# Substitutions in a nanobody against a Streptomyces carbohydrate-binding module

The target is a Streptomyces protein, or one domain of it, annotated as containing a putative carbohydrate-binding module of glycosyl hydrolase family 98. Its site consists mainly of β-strands, with a few neighboring loop residues. The binder is a 126-residue nanobody.

Target sequence: MLVEAGLERVSDGLHTEPELTRGRSYKLAVACAGKGKITLSIALKDPIRRTMECDGVPLRQRLTASAAKVRIDTEGMPGSTGMVAWRLDKADK

Starting nanobody: QVQLVESGGGLVQAGDSLRLSCAASGRTSSFYAMGWFRQALGKEREFVAVINNVFGSTYYTDSVKGRFTISRDNAKNTVYLQMNSLKPEDTAVYYCARLLRLSYSDGISADGVDYWGQGTQVTVSS

This is the structural model for those sequences.
């Protein structure tokens, strides 16, 4: 049920555009470990934007694909360092 | 500083199994992934399998899916590659690698590797 996963430096950020099935639900988990904060952006019809600490605690976000390709990006806030890990899975329902 | 020590390579016949081990020393608190690459004679080093230490996700190159399994023993700080139903085309030097950058959809490349093992030879005779 895994769709996508990866690992990047906070300074480079997560930048991916997975191929999804329009109307299907997905679960995104993002974790950041280091110092500072990141912003998470998901380019849906109703965009999702979240800020999270780089404290190793995962942010879990359910989403429904509004298109066949969906941009998912993170950006580190000024002074932030560390690593970002993510995984995207098909949701059961 | 990280050191990667591989073991378990050898000469086997087609259809046999082998289990490769990679013991990692050094700090384990950083986010990273561990994986295997292989290089056959006259070919470029290619990705085989990876496991992410954060979410435990795994990914395999197409030619080994269903035959190879990557796993991790956190107590021993060791990553394993169980290779079943071996074929002559699996013959290569297998390298353990630590990765600080990867994306499963963009392909896994050596560019994300910050430490390599010395390699272990796997030879599969027909």
């Amino acid at each position: 049920m895994l769709v996508e996963a990866g690992l990047e430096r906070v300074s480079d950020g997560l930048h991916t555009e997975p191929e999804l099935t329009r109307g299907r639900s997905y679960k995104l988990a993002v974790a950041c470990a280091g110092k500072g904060k990141i912003t998470l952006s998901i380019a849906l019809k109703d965009p999702i934007r979240r800020t999270m600490e780089c404290d190793g605690v995962p942010l879990r976000q359910r989403l429904t694909a509004s298109a066949a390709k969906v941009r998912i990006d993170t950006e580190g806030m000024p002074g932030s360092t560390g690593m970002v890990a993510w995984r995207l899975d098909k949701a059961d329902k | 500083q990280v050191q990667l020590v591989e073991s378990g390579g050898g000469l086997v016949q087609a259809g046999d199994s082998l289990r490769l081990s990679c013991a990692a020393s050094g700090r384990t608190s950083s986010f990273y992934a561990m994986g295997w690459f292989r290089q056959a004679l006259g070919k470029e080093r290619e990705f085989v399998a990876v496991i992410n230490n954060v979410f435990g996700s795994t990914y395999y190159t197409d030619s080994v899916k269903g035959r190879f399994t990557i796993s991790r023993d956190n107590a021993k700080n060791t990553v394993y590659l169980q290779m079943n139903s071996l074929k002559p085309e699996d013959t290569a030097v297998y390298y353990c690698a630590r990765l600080l950058r990867l994306s499963y959809s963009d392909g896994i490349s050596a560019d994300g590797v910050d430490y390599w093992g010395q390699g272990t030879q796997v030879t599969v005779s027909s």

All structures here are computed, and each outcome comes from comparing predicted interfaces, with nothing measured. Numbering is sequential along each chain and follows no antibody scheme. Each variant is made from, and compared with, the best design so far, called the template.

At the start, binder F31 in CDR1 and V54 and F55 in CDR2 lie against a largely nonpolar surface around target A31 and A85. In CDR3, the backbones of L102 and Y104 form hydrogen bonds with those of target L7 and A5, respectively.

## N52D and S103R

The binder is changed by N52D and S103R, and a large enhancement of binding is predicted. In CDR3, S103 rests against target W86, whereas the longer, positive arginine forms a salt bridge with target E4 and a hydrogen bond with T16. In CDR2, N52 grazes target G6 and A85, and D52 has no lasting contact. Binder S57 gains a hydrogen bond to target R87, while F55 and S105 each lose one.

The charge pairing is a plausible benefit, but neither substitution is isolated. Both enter the template.

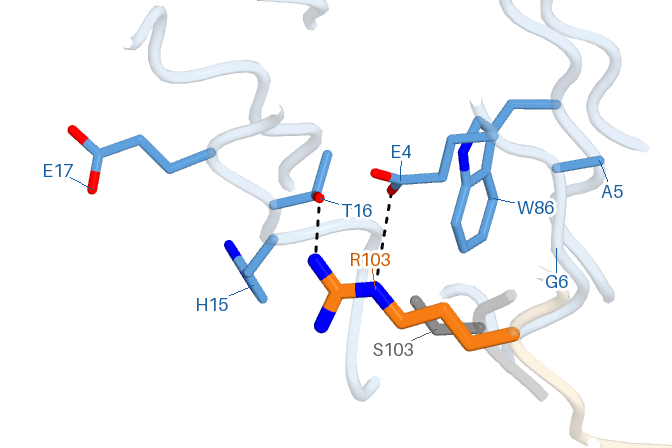
S103R near target E4, T16 and W86, with the old side chain gray, the new one orange and target residues blue. Here and below, any dashes link polar atoms that lie close in one sampled model; the text follows the consensus of the predictions, so the two can differ.

## S30F and S57D

With S30F and S57D, predicted association is strongly disfavored relative to the template. In CDR1, S30 only skims the target, while F30 reaches target L7 and M83. In CDR2, D57 turns the hydrogen bond to target R87 into a salt bridge. However, the binder shifts, and its F31 leaves target A31, C32 and A33. The new contacts apparently fail to repay that displacement, and the pair is dropped.

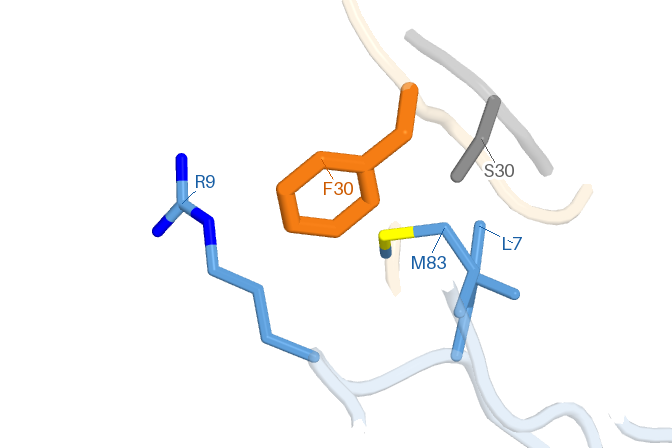
S30F near target L7, R9 and M83, with the old binder laid onto the new pose.

## L102R

L102R makes for a much worse binder in the model. The backbone hydrogen bond to target L7 survives, but leucine's contacts with target G6 and L7 disappear. A long, charged side chain is probably hard to accommodate beside this uncharged stretch of strand. The template keeps leucine.

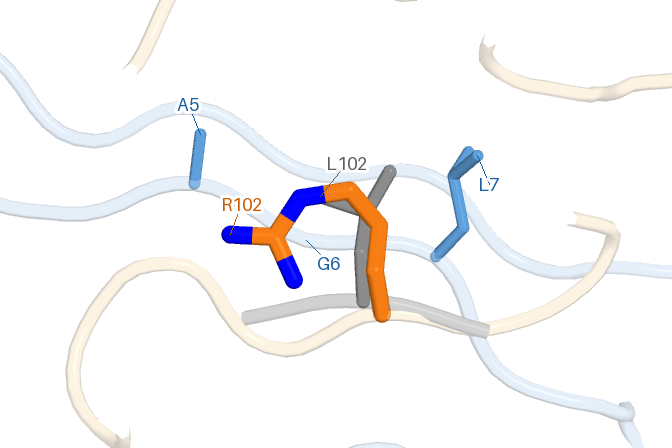
L102R beside target A5, G6 and L7.

## F31V and S105Y

F31V and S105Y together bring a large predicted impairment. The ring of F31 covers target A31, C32, A33, M83 and A85, whereas the shorter valine holds none of them. In CDR3, Y105 meets target E4 more loosely than serine does. Uncovering the nonpolar patch is a likely cost, although tyrosine may contribute. Neither is kept.

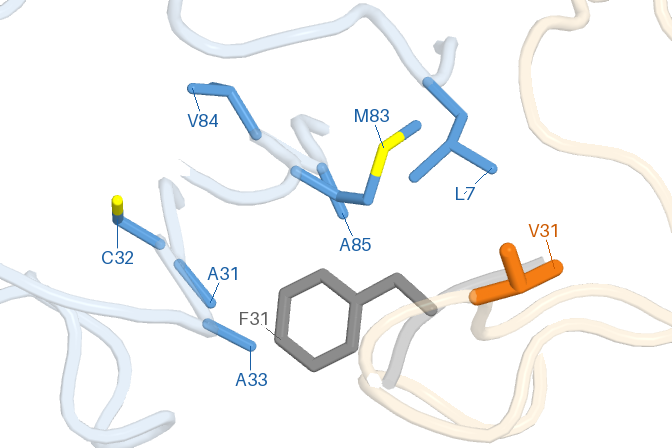
F31V at the patch containing target A31, C32, A33, M83 and A85.

## V54P and L102I

For the binder carrying V54P and L102I, modelled association is far less favorable. P54 largely gives up valine's contact with target A85. I102 retains the backbone bond to target L7 and contact with G6, but no longer nestles against L7. Either loss could matter, as could proline's restriction of the CDR2 backbone. The template stands.

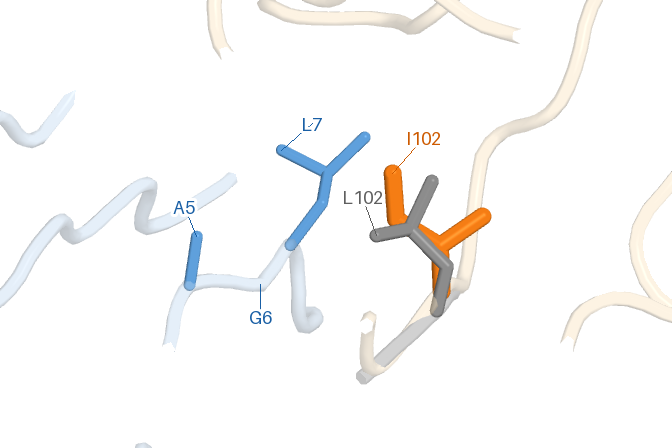
L102I beside target A5, G6 and L7.

## S57D

On its own, S57D makes for a worse predicted binder. Aspartate again replaces serine's hydrogen bond to target R87 with a salt bridge, while binder F55 loses contact with target V30. A charge pair must repay the cost of shedding water, and this one may not. Serine stays.

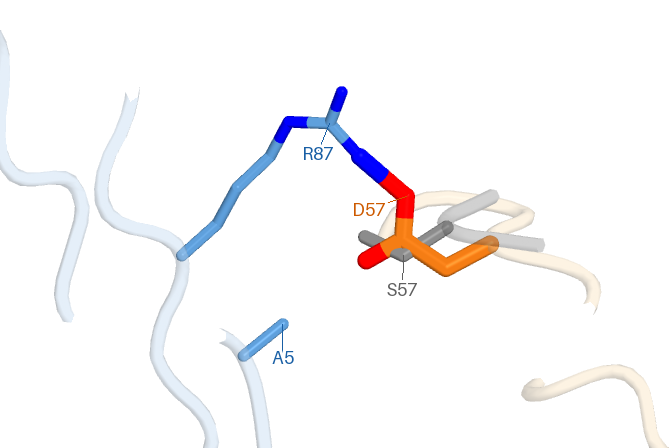
S57D with target R87 and A5.

## F31Y and L100F

The binder is changed by F31Y and L100F, with no net effect on predicted binding. Y31 keeps target A33 and M83 but covers less of the patch than phenylalanine. In CDR3, F100 settles against target R9, which leucine only brushes. Both changes may be harmless, or a gain may offset a loss. Neither is adopted.

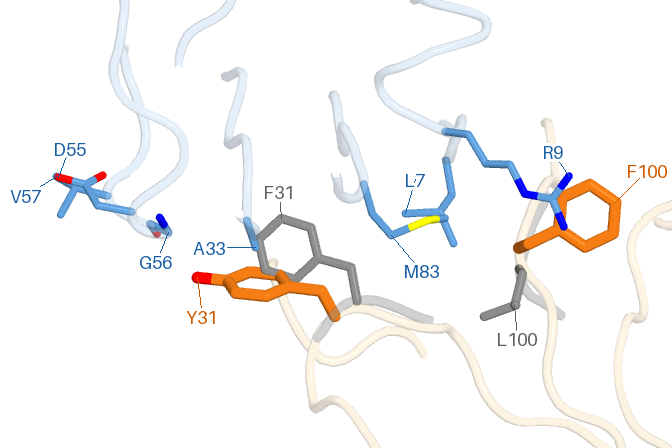
F31Y and L100F near target L7, R9, A33 and M83.

## L102V

With L102V, predicted association is favored over the template. Valine touches target G6 and L7 and keeps the backbone bond to L7, just as leucine does, so the contacts do not explain the gain. Its compact, β-branched side chain may suit the extended backbone needed for strand pairing. V102 joins the template.

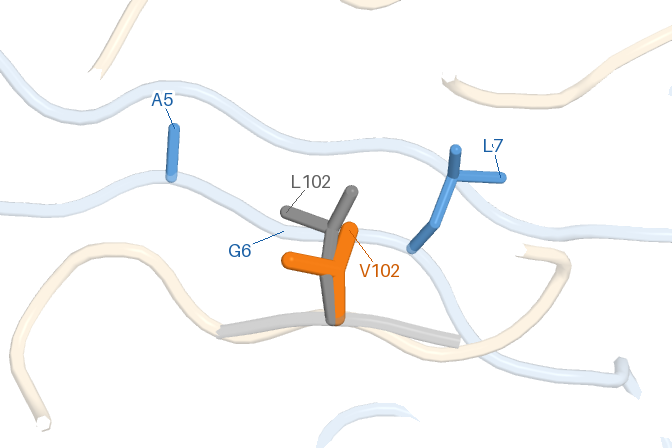
L102V beside target A5, G6 and L7.

## Y59R

Y59R makes for an essentially unchanged binder in the model. Neither side chain at this CDR2 position holds on to the target. Elsewhere, binder R101 gains a salt bridge with target E8 and F55 regains a backbone bond to target R87, without evident benefit. The template retains tyrosine.

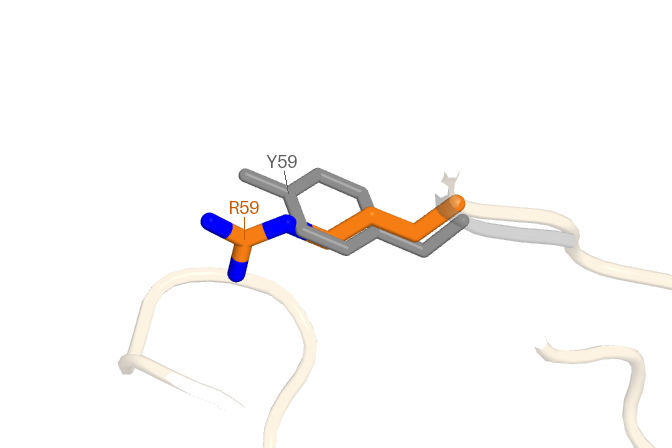
Y59R, with no target residue close enough to be drawn.

## S105R

S105R has no net effect on computed binding. Arginine adds a salt bridge to serine's existing contact with target E4 and reaches target P18. Meanwhile, binder R103 gains a salt bridge with target E8 but loses a hydrogen bond to the backbone of target H15. These polar exchanges may cancel, and serine remains.

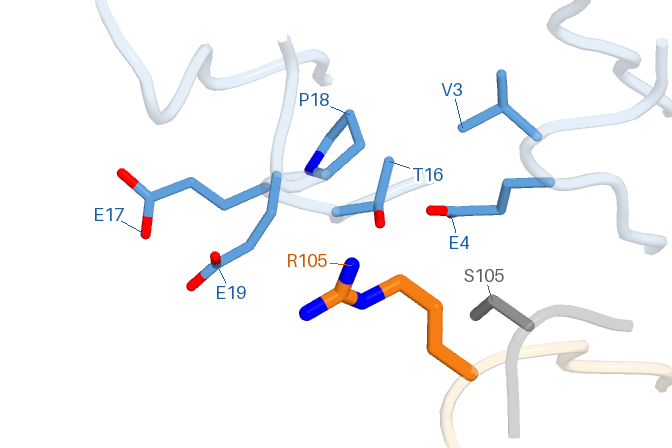
S105R near target E4, T16 and P18.

## R101N

For the binder carrying R101N, predicted association is on par with the template. In CDR3, R101 leans against target E8, while the shorter, neutral asparagine forms hydrogen bonds with target E8 and R9. Positive charge therefore appears dispensable here. The substitution is not kept.

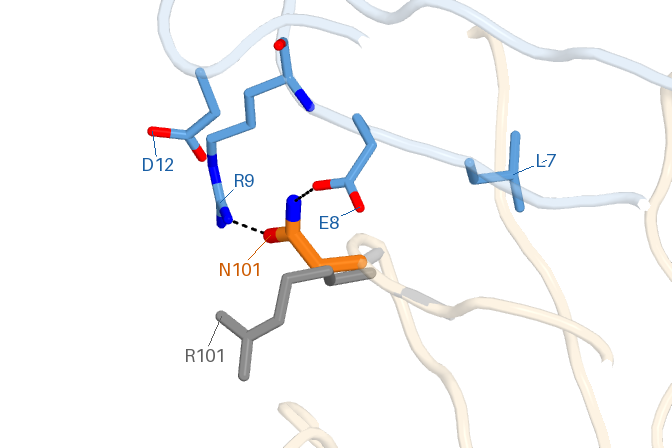
R101N near target E8, R9 and D12.

## V102G

V102G leaves the binder about as good as the template in the prediction. Glycine loses valine's contacts with target G6 and L7 but preserves the backbone bond. Binder R101 gains salt bridges with target E8 and D12, which may compensate. Since removing the side chain is tolerated, the earlier cost of R102 more likely reflects bulk or charge than lost contact alone. Valine stays.

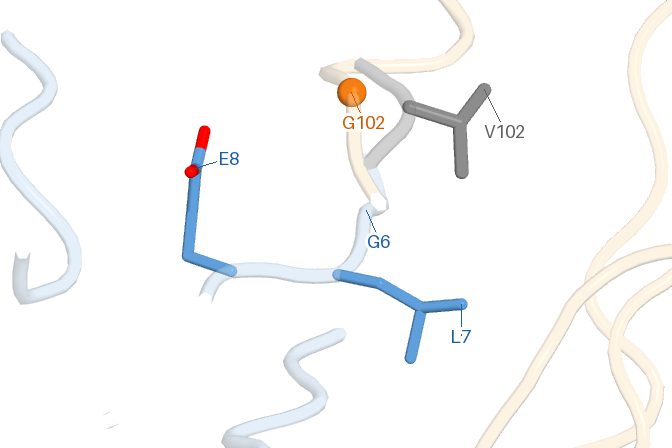
V102G beside target G6, L7 and E8.

## R103Y

The binder is changed by R103Y, and no net effect is predicted. In this template, R103 forms hydrogen bonds with target T16 and the backbone of H15. Tyrosine instead lies against target W86. Aromatic contact seems a fair exchange for the polar bonds, but arginine is retained.

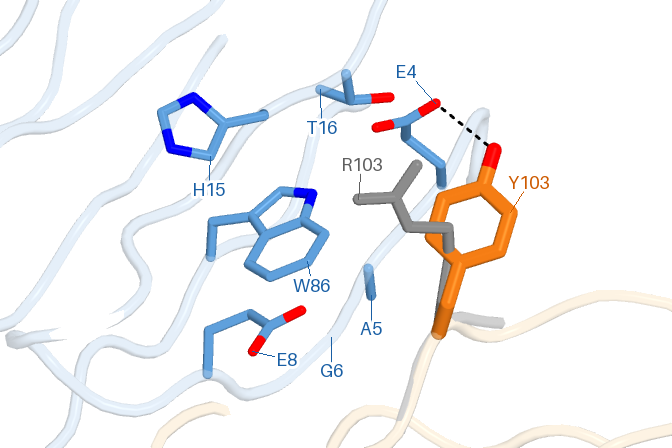
R103Y near target H15, T16 and W86.

## F31V and R101Y

With F31V and R101Y, modelled association is disfavored. Of the patch covered by F31, valine reaches only target M83, while Y101 leans on target E8 much as arginine does. Both variants containing V31 lose coverage and fare worse, which implicates the missing ring without isolating it. The pair is discarded.

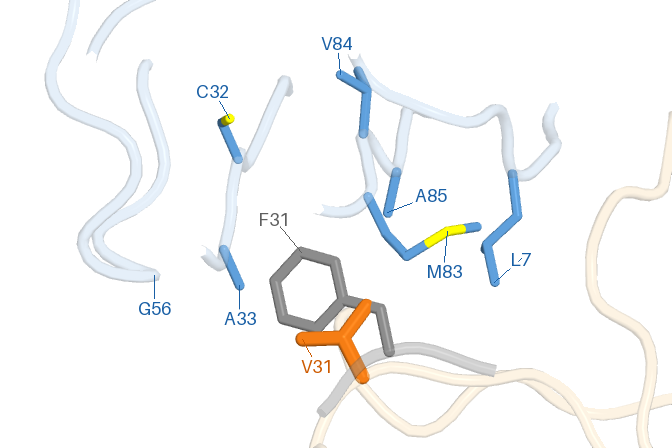
F31V near target C32, A33, M83 and A85.

## V54Y and R103M

V54Y and R103M make for a much worse predicted binder. Y54 leaves valine's place on target A85, meeting target A31 and P58 and bonding to the backbone of G56. M103 exchanges the bonds to target H15 and T16 for contact with W86. Because Y103 makes a similar exchange without penalty, the bulky Y54 is the likelier cause, though methionine is not tested alone. Neither is carried forward.

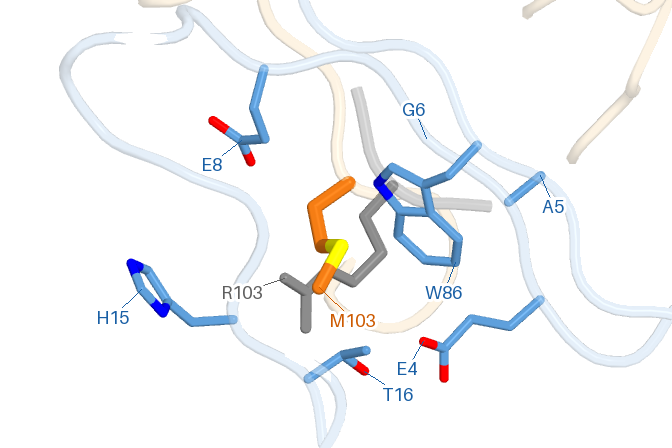
R103M near target H15, T16 and W86.

## S30Y and R101S

S30Y and R101S together have no net effect on predicted binding. Y30 lies against target A33, which serine only grazes, and extends to G34. S101 replaces arginine's contact with target E8 with a hydrogen bond. As with N101, a small polar residue appears acceptable here. The template is unchanged.

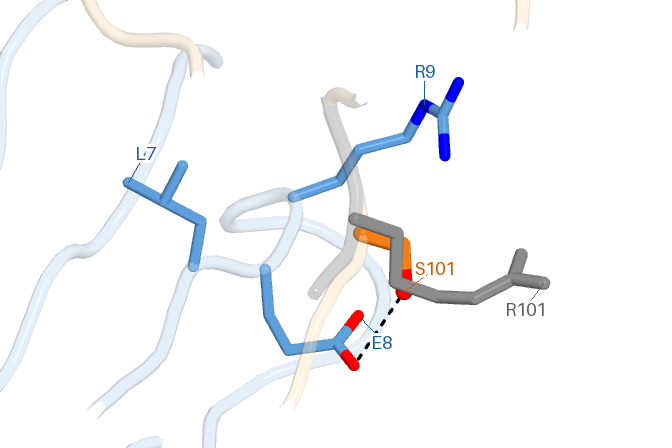
R101S beside target L7, E8 and R9.

## Y59R and R101V

For the binder carrying Y59R and R101V, predicted association is favored over the template. R59 again has no lasting target contact. V101 rests against target R9, whereas arginine rests against E8, and binder R103 recovers its salt bridge with target E4. Since Y59R alone is neutral on this template, the gain probably comes from valine or from the combination. Valine may suit the nonpolar stem of target R9. Both substitutions enter the template.

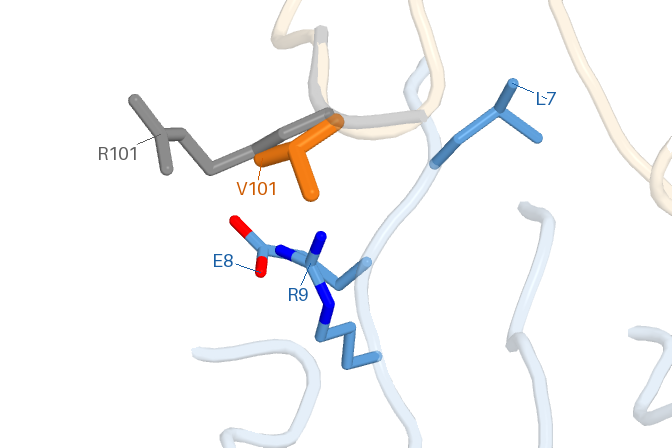
R101V beside target L7, E8 and R9.

## S57A and Y104D

S57A and Y104D make for a far worse binder in the prediction, which no longer places it reliably on the target. In the template, S57 bonds to target R87, and Y104 both lies against target A5 and pairs with its backbone. Alanine lacks the hydroxyl, and aspartate replaces a ring with a negative charge near target E4. Either could be responsible, and the uncertain structure cannot decide. Both are dropped.

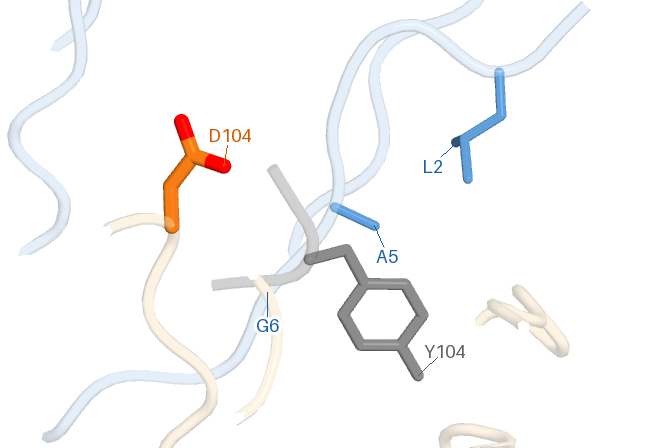
Y104D near target L2, A5 and G6, with the variant laid onto the earlier design's pose.

## The final design

The best design carries N52D, Y59R, R101V, L102V and S103R. It is predicted to bind far better than the starting nanobody, and its interface is modelled with confidence.

Final nanobody: QVQLVESGGGLVQAGDSLRLSCAASGRTSSFYAMGWFRQALGKEREFVAVIDNVFGSTRYTDSVKGRFTISRDNAKNTVYLQMNSLKPEDTAVYYCARLLVVRYSDGISADGVDYWGQGTQVTVSS

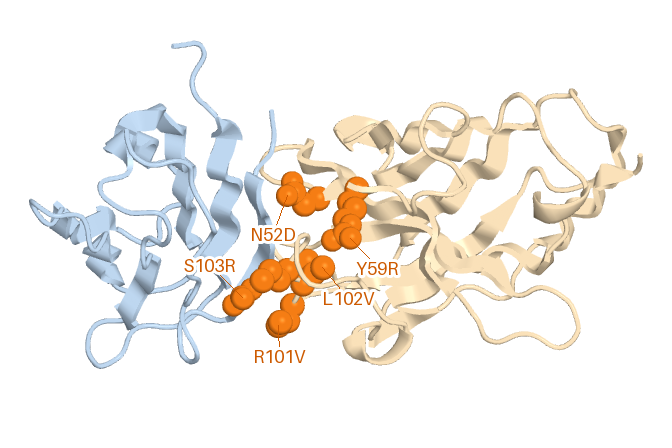
The whole final complex, with the target pale blue, the binder pale orange and side chains that differ from the start as orange spheres.

## What the target wants

The predictions favor a binder that covers the nonpolar strand surface while pairing CDR3 with the backbone of target A5 and L7. Coverage comes from an aromatic ring at binder position 31, over target A31 to A33 and M83, and a compact valine at 54, on target A85. Binder F55 spans the neighboring surface through to target W86 and R87, although it is never varied.

In CDR3, the favored arrangement has valines at 101 and 102, arginine at 103 near target E4, and tyrosine at 104 on target A5. Position 101 also accepts small polar residues, and 103 accepts tyrosine. In CDR2, serine at 57 is preferred to aspartate as the partner of target R87.

The clearest things to avoid are arginine at binder position 102 and aspartate at 57. Evidence from paired substitutions also argues against shrinking F31, placing proline or tyrosine at 54, and removing the S57 hydroxyl together with the Y104 ring. An added salt bridge does not by itself ensure better predicted binding.